A proline in a loop near the start of the target chain offers its ring to several side chains of a nanobody at once. Nearby lie a patch of nonpolar strand residues and a few charges. The target is an organic solvent tolerance-like N-terminal domain-containing protein from Acidihalobacter aeolianus. Every structure and verdict on binding here is a computed prediction, untested by experiment.

Target sequence: MQQNSLTIVGERLTVVAPPNAPVERLSMEGTPARFSDVTPKGRKVDGHAAHMRYLPASQQVHLDGAAELTEGANTFSSAHIVYDTKTGVVTAGTPGTRVEATLVPGKQTAPATGKPAP

Starting nanobody: QVQLQESGGGLVQAGGSLRLSCAASGRTDGIYAMGWFRQAPGKEREFVAAILLRIGPSNYADSVKGRFTISRDNAKNTVYLQMNSLKPEDTAVYYCAAVDSSNSKNEYQYWGQGTQVTVSS

The two are predicted to dock like this:
């Protein structure tokens, strides 16, 4: 069971909870909304975007709208970033969109899926 | 395999308080939510409360809102149910349950054996 390290902060929280079941989705909006976590391997992750969604069943945080994420010394910028809270894998971009990444040698964890921008 | 072990049940007078604990063991890395159900004699098992383990929003049955609080200690793989202002109708066997990420339907796959809570008037 993971440490209680995941936080999401912002201006407006929406919680979707079916009757008699665990919370199904959290949505956070802000200017920007921010999250932080520590990966299973102990690396710090911070991110911000206009919108964030936590999806418990898939154990993912989705960052949308001028999304930026820092994992260790690596940074990623994209319209859309997915962070897997179970594995620490970061996926950035969608086909046909730009991804901007700054990678520091020896500190990389997950590849971006979009096209990196110089 | 996940095993759930409840503890903390007992006899308490109406208006009293009790704290239940549920410890999870085994392959718990896929568990993203845990909760409590209860079953009184002759009744169907009913939902009491549930909590997400990574970030803490909780859901409660209407009958316990304001009186019961679910919480977690992820370092100990344990969830708690703090039950305040207990009423005789809270008398039941309380079961811990857990939801695995391999099941996208928010269904409880693992269950404890239960702990008895008896509230006397």
């Amino acid at each position: 069971m993971q440490q209680n390290s995941l936080t999401i902060v912002g201006e407006r929280l929406t919680v979707v909870a079916p009757p008699n079941a665990p919370v199904e989705r959290l949505s956070m909006e802000g200017t920007p909304a921010r999250f932080s976590d520590v990966t299973p391997k102990g690396r710090k992750v911070d991110g911000h975007a206009a919108h964030m969604r936590y999806l418990p069943a898939s154990q993912q945080v989705h960052l949308d709208g001028a999304a930026e994420l820092t994992e260790g010394a690596n940074t990623f910028s994209s319209a859309h970033i997915v962070y897997d809270t179970k594995t620490g894998v970061v996926t950035a971009g969608t086909p046909g969109t730009r991804v901007e990444a700054t990678l520091v040698p020896g500190k990389q964890t997950a590849p971006a899926t979009g096209k990196p921008a110089p | 395999q996940v095993q759930l072990q409840e503890s903390g049940g007992g006899l308490v007078q109406a208006g009293g308080s009790l704290r239940l604990s549920c410890a999870a063991s085994g392959r718990t890395d896929g568990i993203y939510a845990m909760g409590w159900f209860r079953q009184a004699p002759g009744k169907e098992r009913e939902f009491v409360a549930a909590i997400l383990l990574r970030i803490g929003p909780s859901n409660y049955a209407d009958s316990v809102k304001g009186r019961f609080t679910i919480s977690r200690d992820n370092a100990k793989n344990t969830v708690y149910l703090q039950m305040n202002s207990l009423k005789p109708e809270d008398t039941a066997v309380y079961y811990c349950a857990a939801v695995d990420s391999s099941n996208s339907k928010n269904e409880y796959q693992y269950w404890g054996q239960g702990t008895q809570v008896t509230v006397s008037s």

Numbering runs sequentially along each chain, without an antibody scheme. That proline is the target's Pro22, and the nanobody approaches the site with all three binding loops, CDR1, CDR2 and CDR3. Each round edits the nanobody and compares the result with the baseline, the best design so far.

## Round 1: positions 50 and 54

What does p.Ala50Tyr/p.Arg54Leu do in CDR2? The calculation strongly disfavors it, and no reliable pose emerges. In the baseline, Ala50 rests against target Pro22, while Arg54 forms a salt bridge with target Asp37 and a hydrogen bond to the backbone of target Thr85. Leucine can make neither bond, and tyrosine may crowd the proline, so either edit could be responsible.

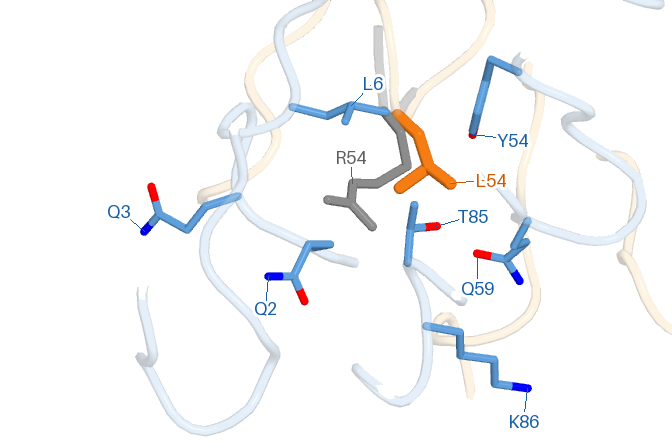
The p.Arg54Leu edit, superimposed near target Leu6, Tyr54 and Thr85, with the old side chain gray, the new one orange and target residues blue. The close-ups each come from a single predicted structure, whose polar contacts are dashed; only those that persist from model to model count as bonds in the text.

## Round 2: positions 32 and 102

How does p.Tyr32Phe/p.Ser102Arg fare? It is heavily disfavored, leaving the binder's placement uncertain. Tyr32 in CDR1 lies against target Pro56 and Ala57, whereas Ser102 in CDR3 has no lasting partner. Phenylalanine keeps the ring, so the old contacts offer no clear explanation.

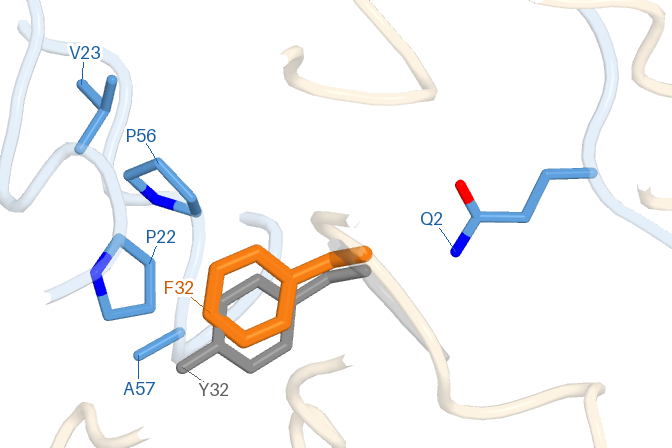
The p.Tyr32Phe edit near target Pro22, Pro56 and Ala57.

## Round 3: positions 30 and 54

What comes of p.Gly30Asn/p.Arg54Lys? The calculation disfavors the pair and settles on no trustworthy pose. Gly30 in CDR1 only grazes target Gln59 and Lys86. Lysine keeps the charge of Arg54 but may struggle to bond to both target Asp37 and Thr85, though its effect is not isolated here.

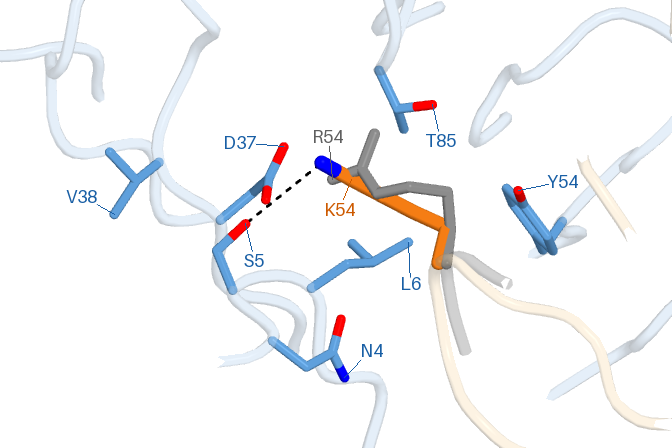
The p.Arg54Lys edit near target Asp37, Tyr54 and Thr85.

## Round 4: position 32

How is p.Tyr32Val received? It is strongly disfavored, with no dependable pose. Short, branched valine probably cannot replace the broad surface that tyrosine lays against target Pro56 and Ala57.

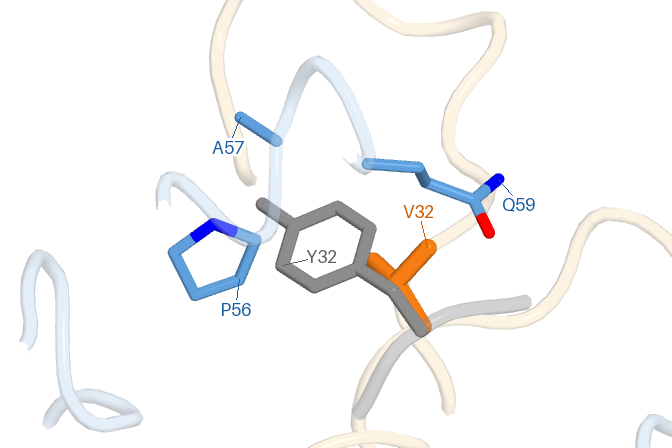
The p.Tyr32Val edit, superimposed near target Pro56, Ala57 and Gln59.

## Round 5: positions 33 and 56

What follows from p.Ala33Glu/p.Gly56Ser? The calculation favors it, and both edits join the baseline. Ala33 in CDR1 touched only target Pro22. Glu33 keeps that contact, reaches target Val23 and hydrogen-bonds to its backbone, a suitable partner for a carboxylate. Position 56 in CDR2 makes no consistent contact before or after.

Elsewhere, binder Leu52, Val99 and Tyr108 gain contacts with target Leu26, Pro22 and Ala21 respectively, while binder Ala50 and Asn59 each give one up.

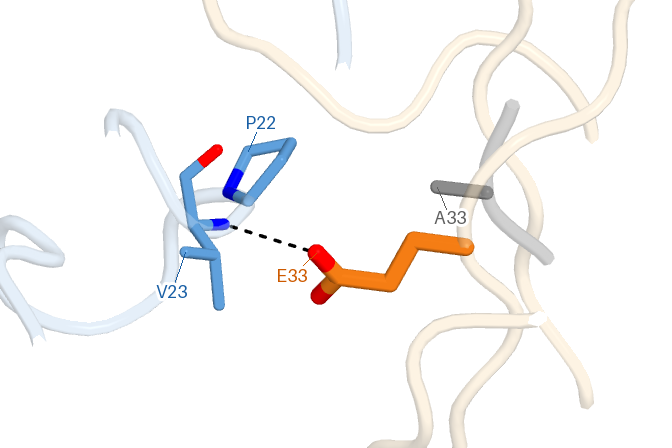
The p.Ala33Glu edit beside target Pro22 and Val23.

## Round 6: positions 33 and 107

Where does p.Glu33Ala/p.Glu107Asp lead? This variant is disfavored. Ala33 still touches target Pro22, but the bond to target Val23 disappears, along with the packing gained in round 5. In CDR3, Glu107 only brushed the proline, and the shorter aspartate has no regular partner. Losing Glu33 is the likelier cause, though the edits are not separated.

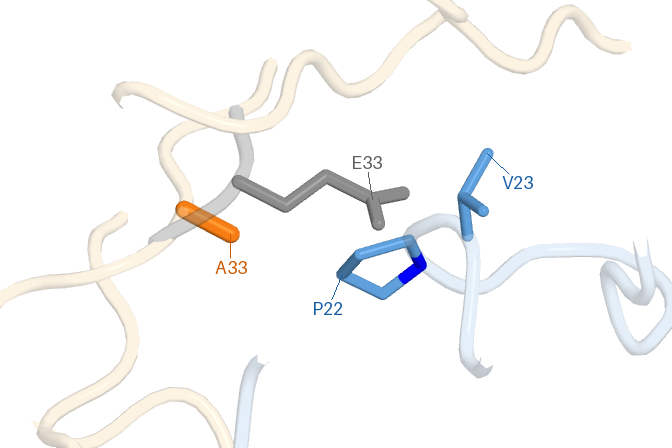
The p.Glu33Ala edit beside target Pro22 and Val23.

## Round 7: position 32

What does p.Tyr32Trp change? The calculation is about indifferent, so Tyr32 stays. Tryptophan covers target Pro56 and Ala57 and also reaches Pro22, as binder Asn106 now does, but binder Arg54 loses its packing against target Leu6. A larger ring seems to fit without any net benefit.

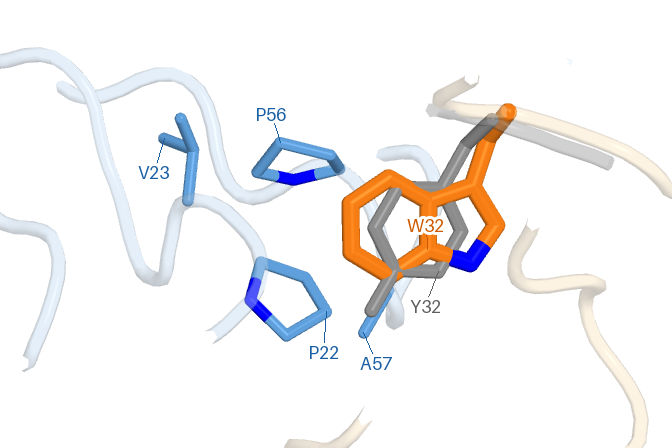
The p.Tyr32Trp edit among target Pro22, Pro56 and Ala57.

## Round 8: positions 30 and 102

How does p.Gly30Asp/p.Ser102Arg compare? It is favored, and both edits are carried forward. Where glycine had no stable contact, Asp30 forms a salt bridge with target Lys86. Binder Leu53 and Asn77 also pick up target Met1, and binder Arg54 meets target Gln2. Arg102, like the serine before it, finds no steady partner, so the new charge pair is a plausible but unproven explanation.

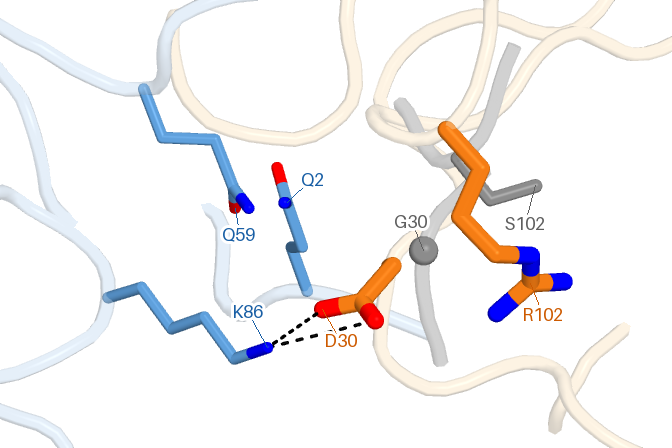
The p.Gly30Asp/p.Ser102Arg edits with target Gln2, Gln59 and Lys86.

## Round 9: positions 30 and 33

What happens with p.Asp30Gly/p.Glu33Ala? The calculation disfavors it by a wide margin. The salt bridge to target Lys86 and the bond to target Val23 both vanish, and Ala33 scarcely reaches target Pro22. New contacts near the target's N-terminus do not compensate. Since Ser56 and Arg102 remain, the two acids appear to matter, at least as a pair.

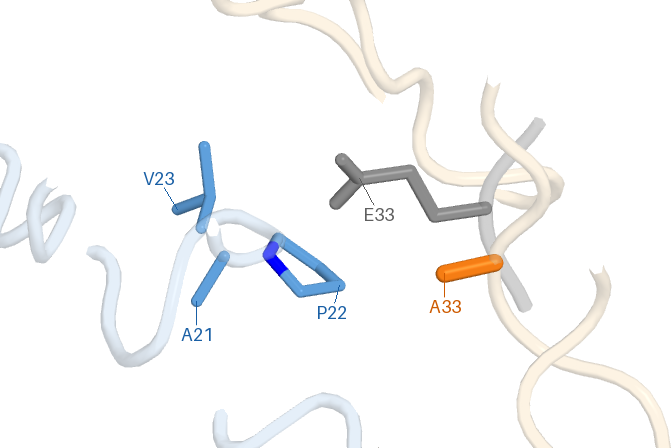
The p.Glu33Ala edit beside target Ala21, Pro22 and Val23.

## Round 10: position 54

What is the effect of p.Arg54Lys alone? It is sharply disfavored, and the pose becomes unreliable. In this baseline, Arg54 pairs with target Asp37, packs against target Gln2 and Leu6, and hydrogen-bonds to target Gln3, Ser5, Leu6 and Thr85. Arginine's flat guanidinium group can donate bonds in several directions, which lysine's compact amine probably cannot match.

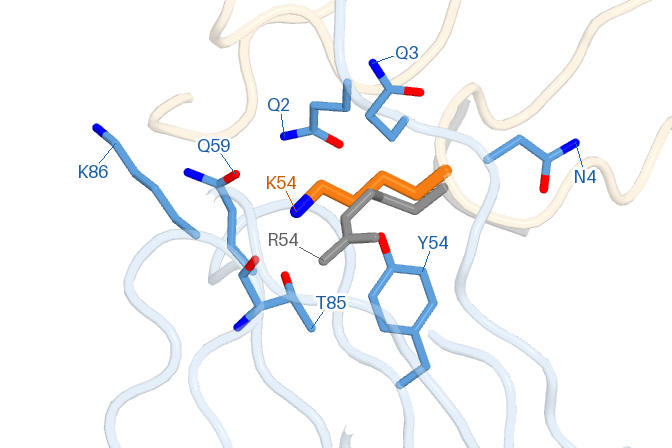
The p.Arg54Lys edit, superimposed near target Gln2, Gln3 and Thr85.

## Round 11: positions 32 and 54

What about p.Tyr32Phe/p.Arg54Lys? The combination is disfavored. Phe32 retains target Pro56 and Ala57 and adds Pro22. Lys54 leans on target Tyr54 and Thr85, without arginine's salt bridge or hydrogen bonds. The setback is smaller than with lysine alone, perhaps because of the extra ring contact.

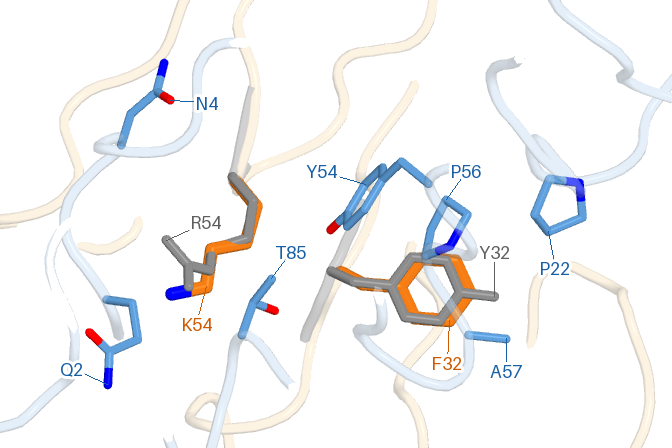
The p.Tyr32Phe/p.Arg54Lys edits with target Pro22, Tyr54, Pro56 and Thr85.

## Round 12: positions 101 and 106

How does CDR3 take p.Ser101Asn/p.Asn106Phe? The calculation strongly disfavors the pair and cannot place the binder with confidence. Ser101 hydrogen-bonds to target Gln59, and Asn106 to the backbone of target Pro22. A longer residue at 101 may upset the spacing, while phenylalanine's side chain cannot form such a bond at all.

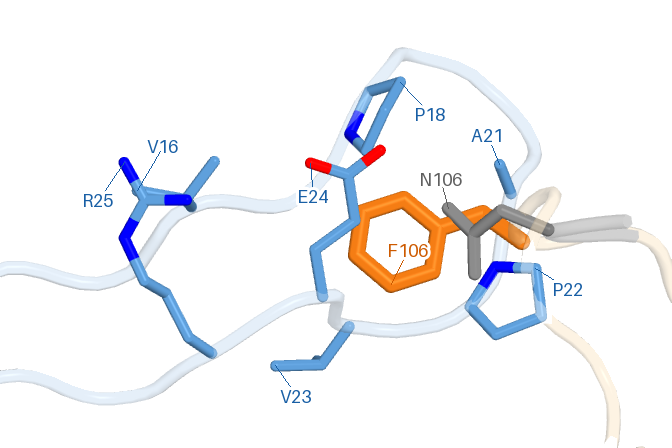
The p.Asn106Phe edit, superimposed near target Pro22, Val23 and Glu24.

## Round 13: positions 53 and 108

What results from p.Leu53Asn/p.Tyr108Trp? It is heavily disfavored, with no convincing pose. Leu53 in CDR2 contacts target Met1, and Tyr108 in CDR3 covers target Ala21 and Pro22. Polar asparagine may suit methionine poorly, or tryptophan may be too bulky.

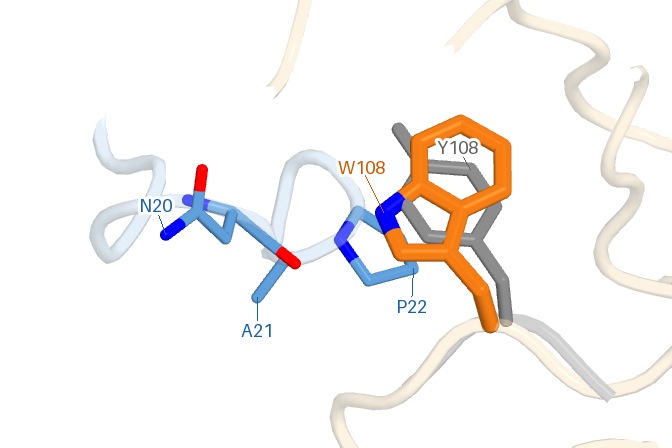
The p.Tyr108Trp edit, superimposed near target Asn20, Ala21 and Pro22.

## Round 14: positions 29 and 53

How does p.Asp29Gln/p.Leu53Met turn out? The calculation disfavors it strongly, and the placement is doubtful. Asp29 in CDR1 merely skims target Met1 and Gln2, and methionine at 53 would still offer target Met1 a nonpolar neighbor. These contacts do not account for so large a drop.

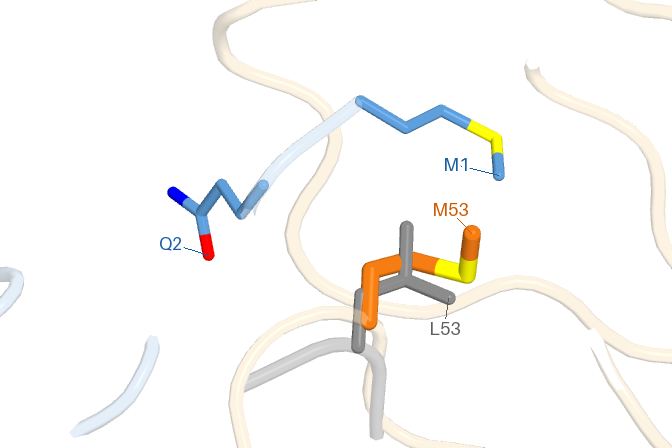
The p.Leu53Met edit, superimposed near target Met1 and Gln2.

## Round 15: position 55

What does p.Ile55Leu do in CDR2? It is strongly disfavored. Ile55 nestles among target Leu6, Ile8, Leu26 and Tyr54, whereas leucine keeps only Leu6 and Tyr54. The pose shifts, and binder residues 52 to 54 each lose a contact. The two side chains are isomers, so this nonpolar patch appears sensitive to where the branch falls.

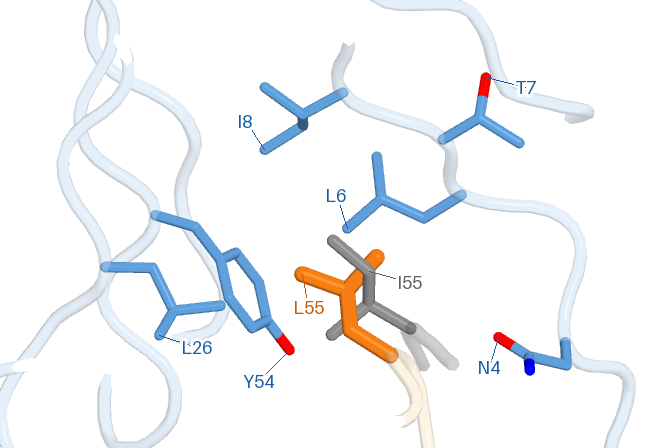
The p.Ile55Leu edit among target Leu6, Ile8, Leu26 and Tyr54.

## Round 16: positions 52 and 107

Where does p.Leu52Trp/p.Glu107Val stand? Far behind the baseline: the calculation disfavors it and yields no firm pose. Leu52 in CDR2 fits among target Val23, Leu26 and Pro56, while Glu107 hardly meets target Pro22. Crowding by tryptophan is a reasonable guess, although valine may contribute.

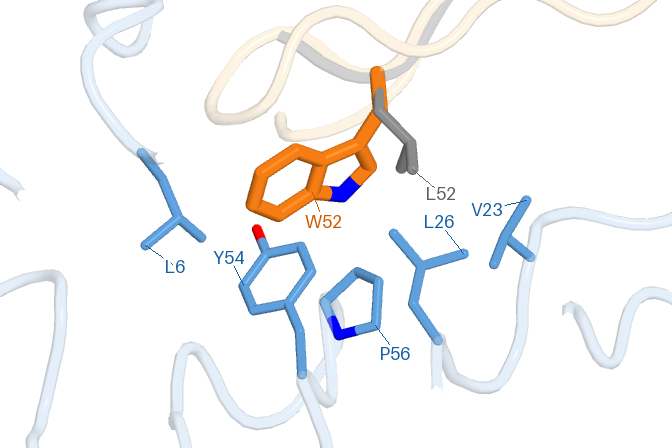
The p.Leu52Trp edit, superimposed near target Val23, Leu26 and Pro56.

## Round 17: positions 33 and 108

What is the verdict on p.Glu33Tyr/p.Tyr108Arg? It is steeply disfavored, and the binder's position is unresolved. Both original residues touch target Pro22. Tyrosine at 33 removes the carboxylate that bonds to target Val23, and arginine at 108 replaces a ring with a flexible, charged chain. Either could disturb the hold on this loop.

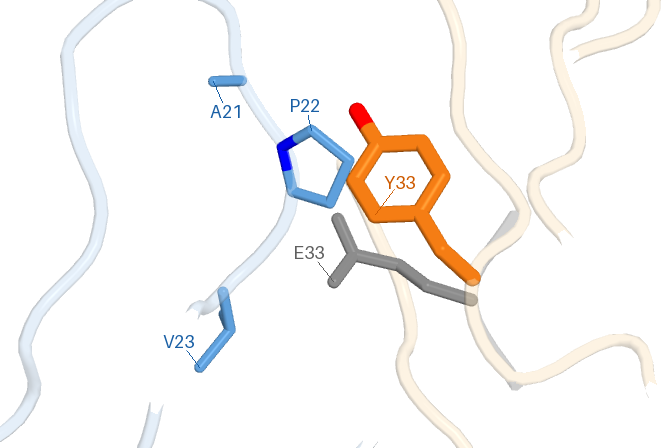
The p.Glu33Tyr edit, superimposed near target Ala21, Pro22 and Val23.

## Round 18: position 57

How does p.Pro57Ile fare in CDR2? The calculation favors it, and Ile57 enters the baseline. By this stage Pro57 has no persistent contact, and isoleucine only lightly touches target Leu13 and Leu26. Such faint contacts explain little, but freeing the backbone from proline's ring may help the loop settle.

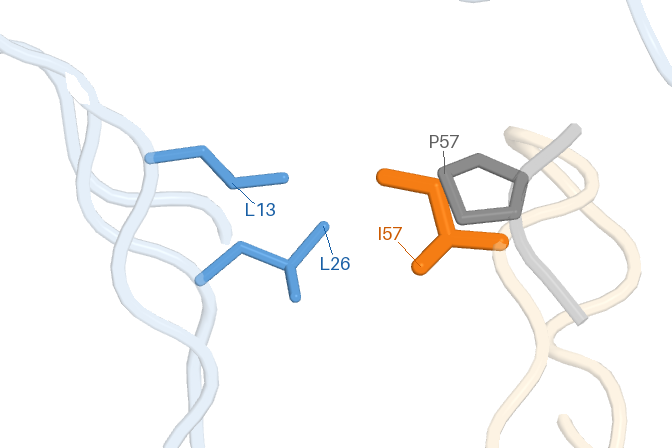
The p.Pro57Ile edit near target Leu13 and Leu26.

## Round 19: position 52

What does p.Leu52Lys bring? It is strongly disfavored, and the binder adopts a different pose. Leucine sat among target Val23, Leu26 and Pro56. Lysine instead bonds to target Ser36 and pairs with Asp46, close to the like charge of target Lys44. The original nonpolar site probably cannot accommodate a charged amine.

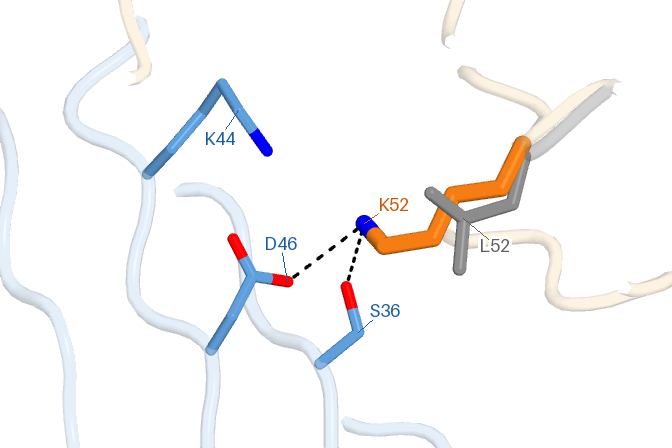
The p.Leu52Lys edit, superimposed near target Ser36, Lys44 and Asp46.

## What the target wants

The best design is the one from round 18, carrying p.Gly30Asp/p.Ala33Glu/p.Gly56Ser/p.Pro57Ile/p.Ser102Arg. The calculation favors it greatly over the start and predicts its interface with confidence.

Final nanobody: QVQLQESGGGLVQAGGSLRLSCAASGRTDDIYEMGWFRQAPGKEREFVAAILLRISISNYADSVKGRFTISRDNAKNTVYLQMNSLKPEDTAVYYCAAVDSRNSKNEYQYWGQGTQVTVSS

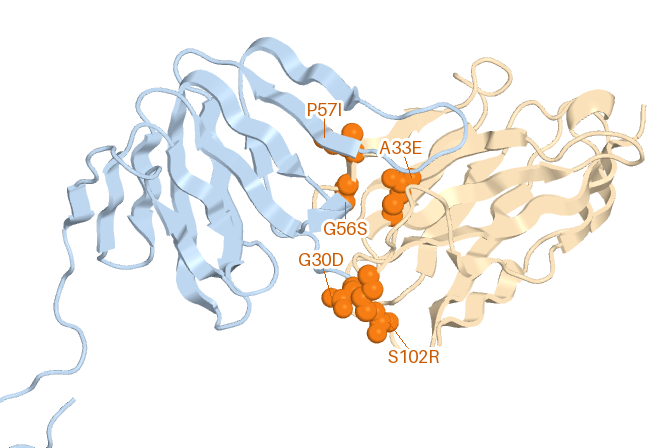
The whole final complex, with the target pale blue, the binder pale orange and side chains that differ from the start as orange spheres.

The predictions favor a closely fitted CDR2. Binder Arg54 supplies the salt bridge to target Asp37 and a web of hydrogen bonds along the target's N-terminal stretch. Binder Leu52 and Ile55 fill the nonpolar surface around target Leu26, and isoleucine is preferred to proline at 57.

In CDR1, they favor an aromatic ring at 32 against target Pro56 and Ala57, with Asp30 facing target Lys86 and Glu33 bonding to the backbone of target Val23. In CDR3, the best model keeps polar Ser101 at target Gln59 and gathers Val99, Asn106 and Tyr108 around target Pro22, though none of these was tested alone. The same caution applies to the acids and to their companions, Ser56, which now bonds to target Asn4, and Arg102.

The clearest things to avoid in the binder are valine at 32, lysine at 52 or 54, and leucine at 55. For predicted binding at this site, matching a residue's charge or size is not enough when its shape and hydrogen-bonding pattern change.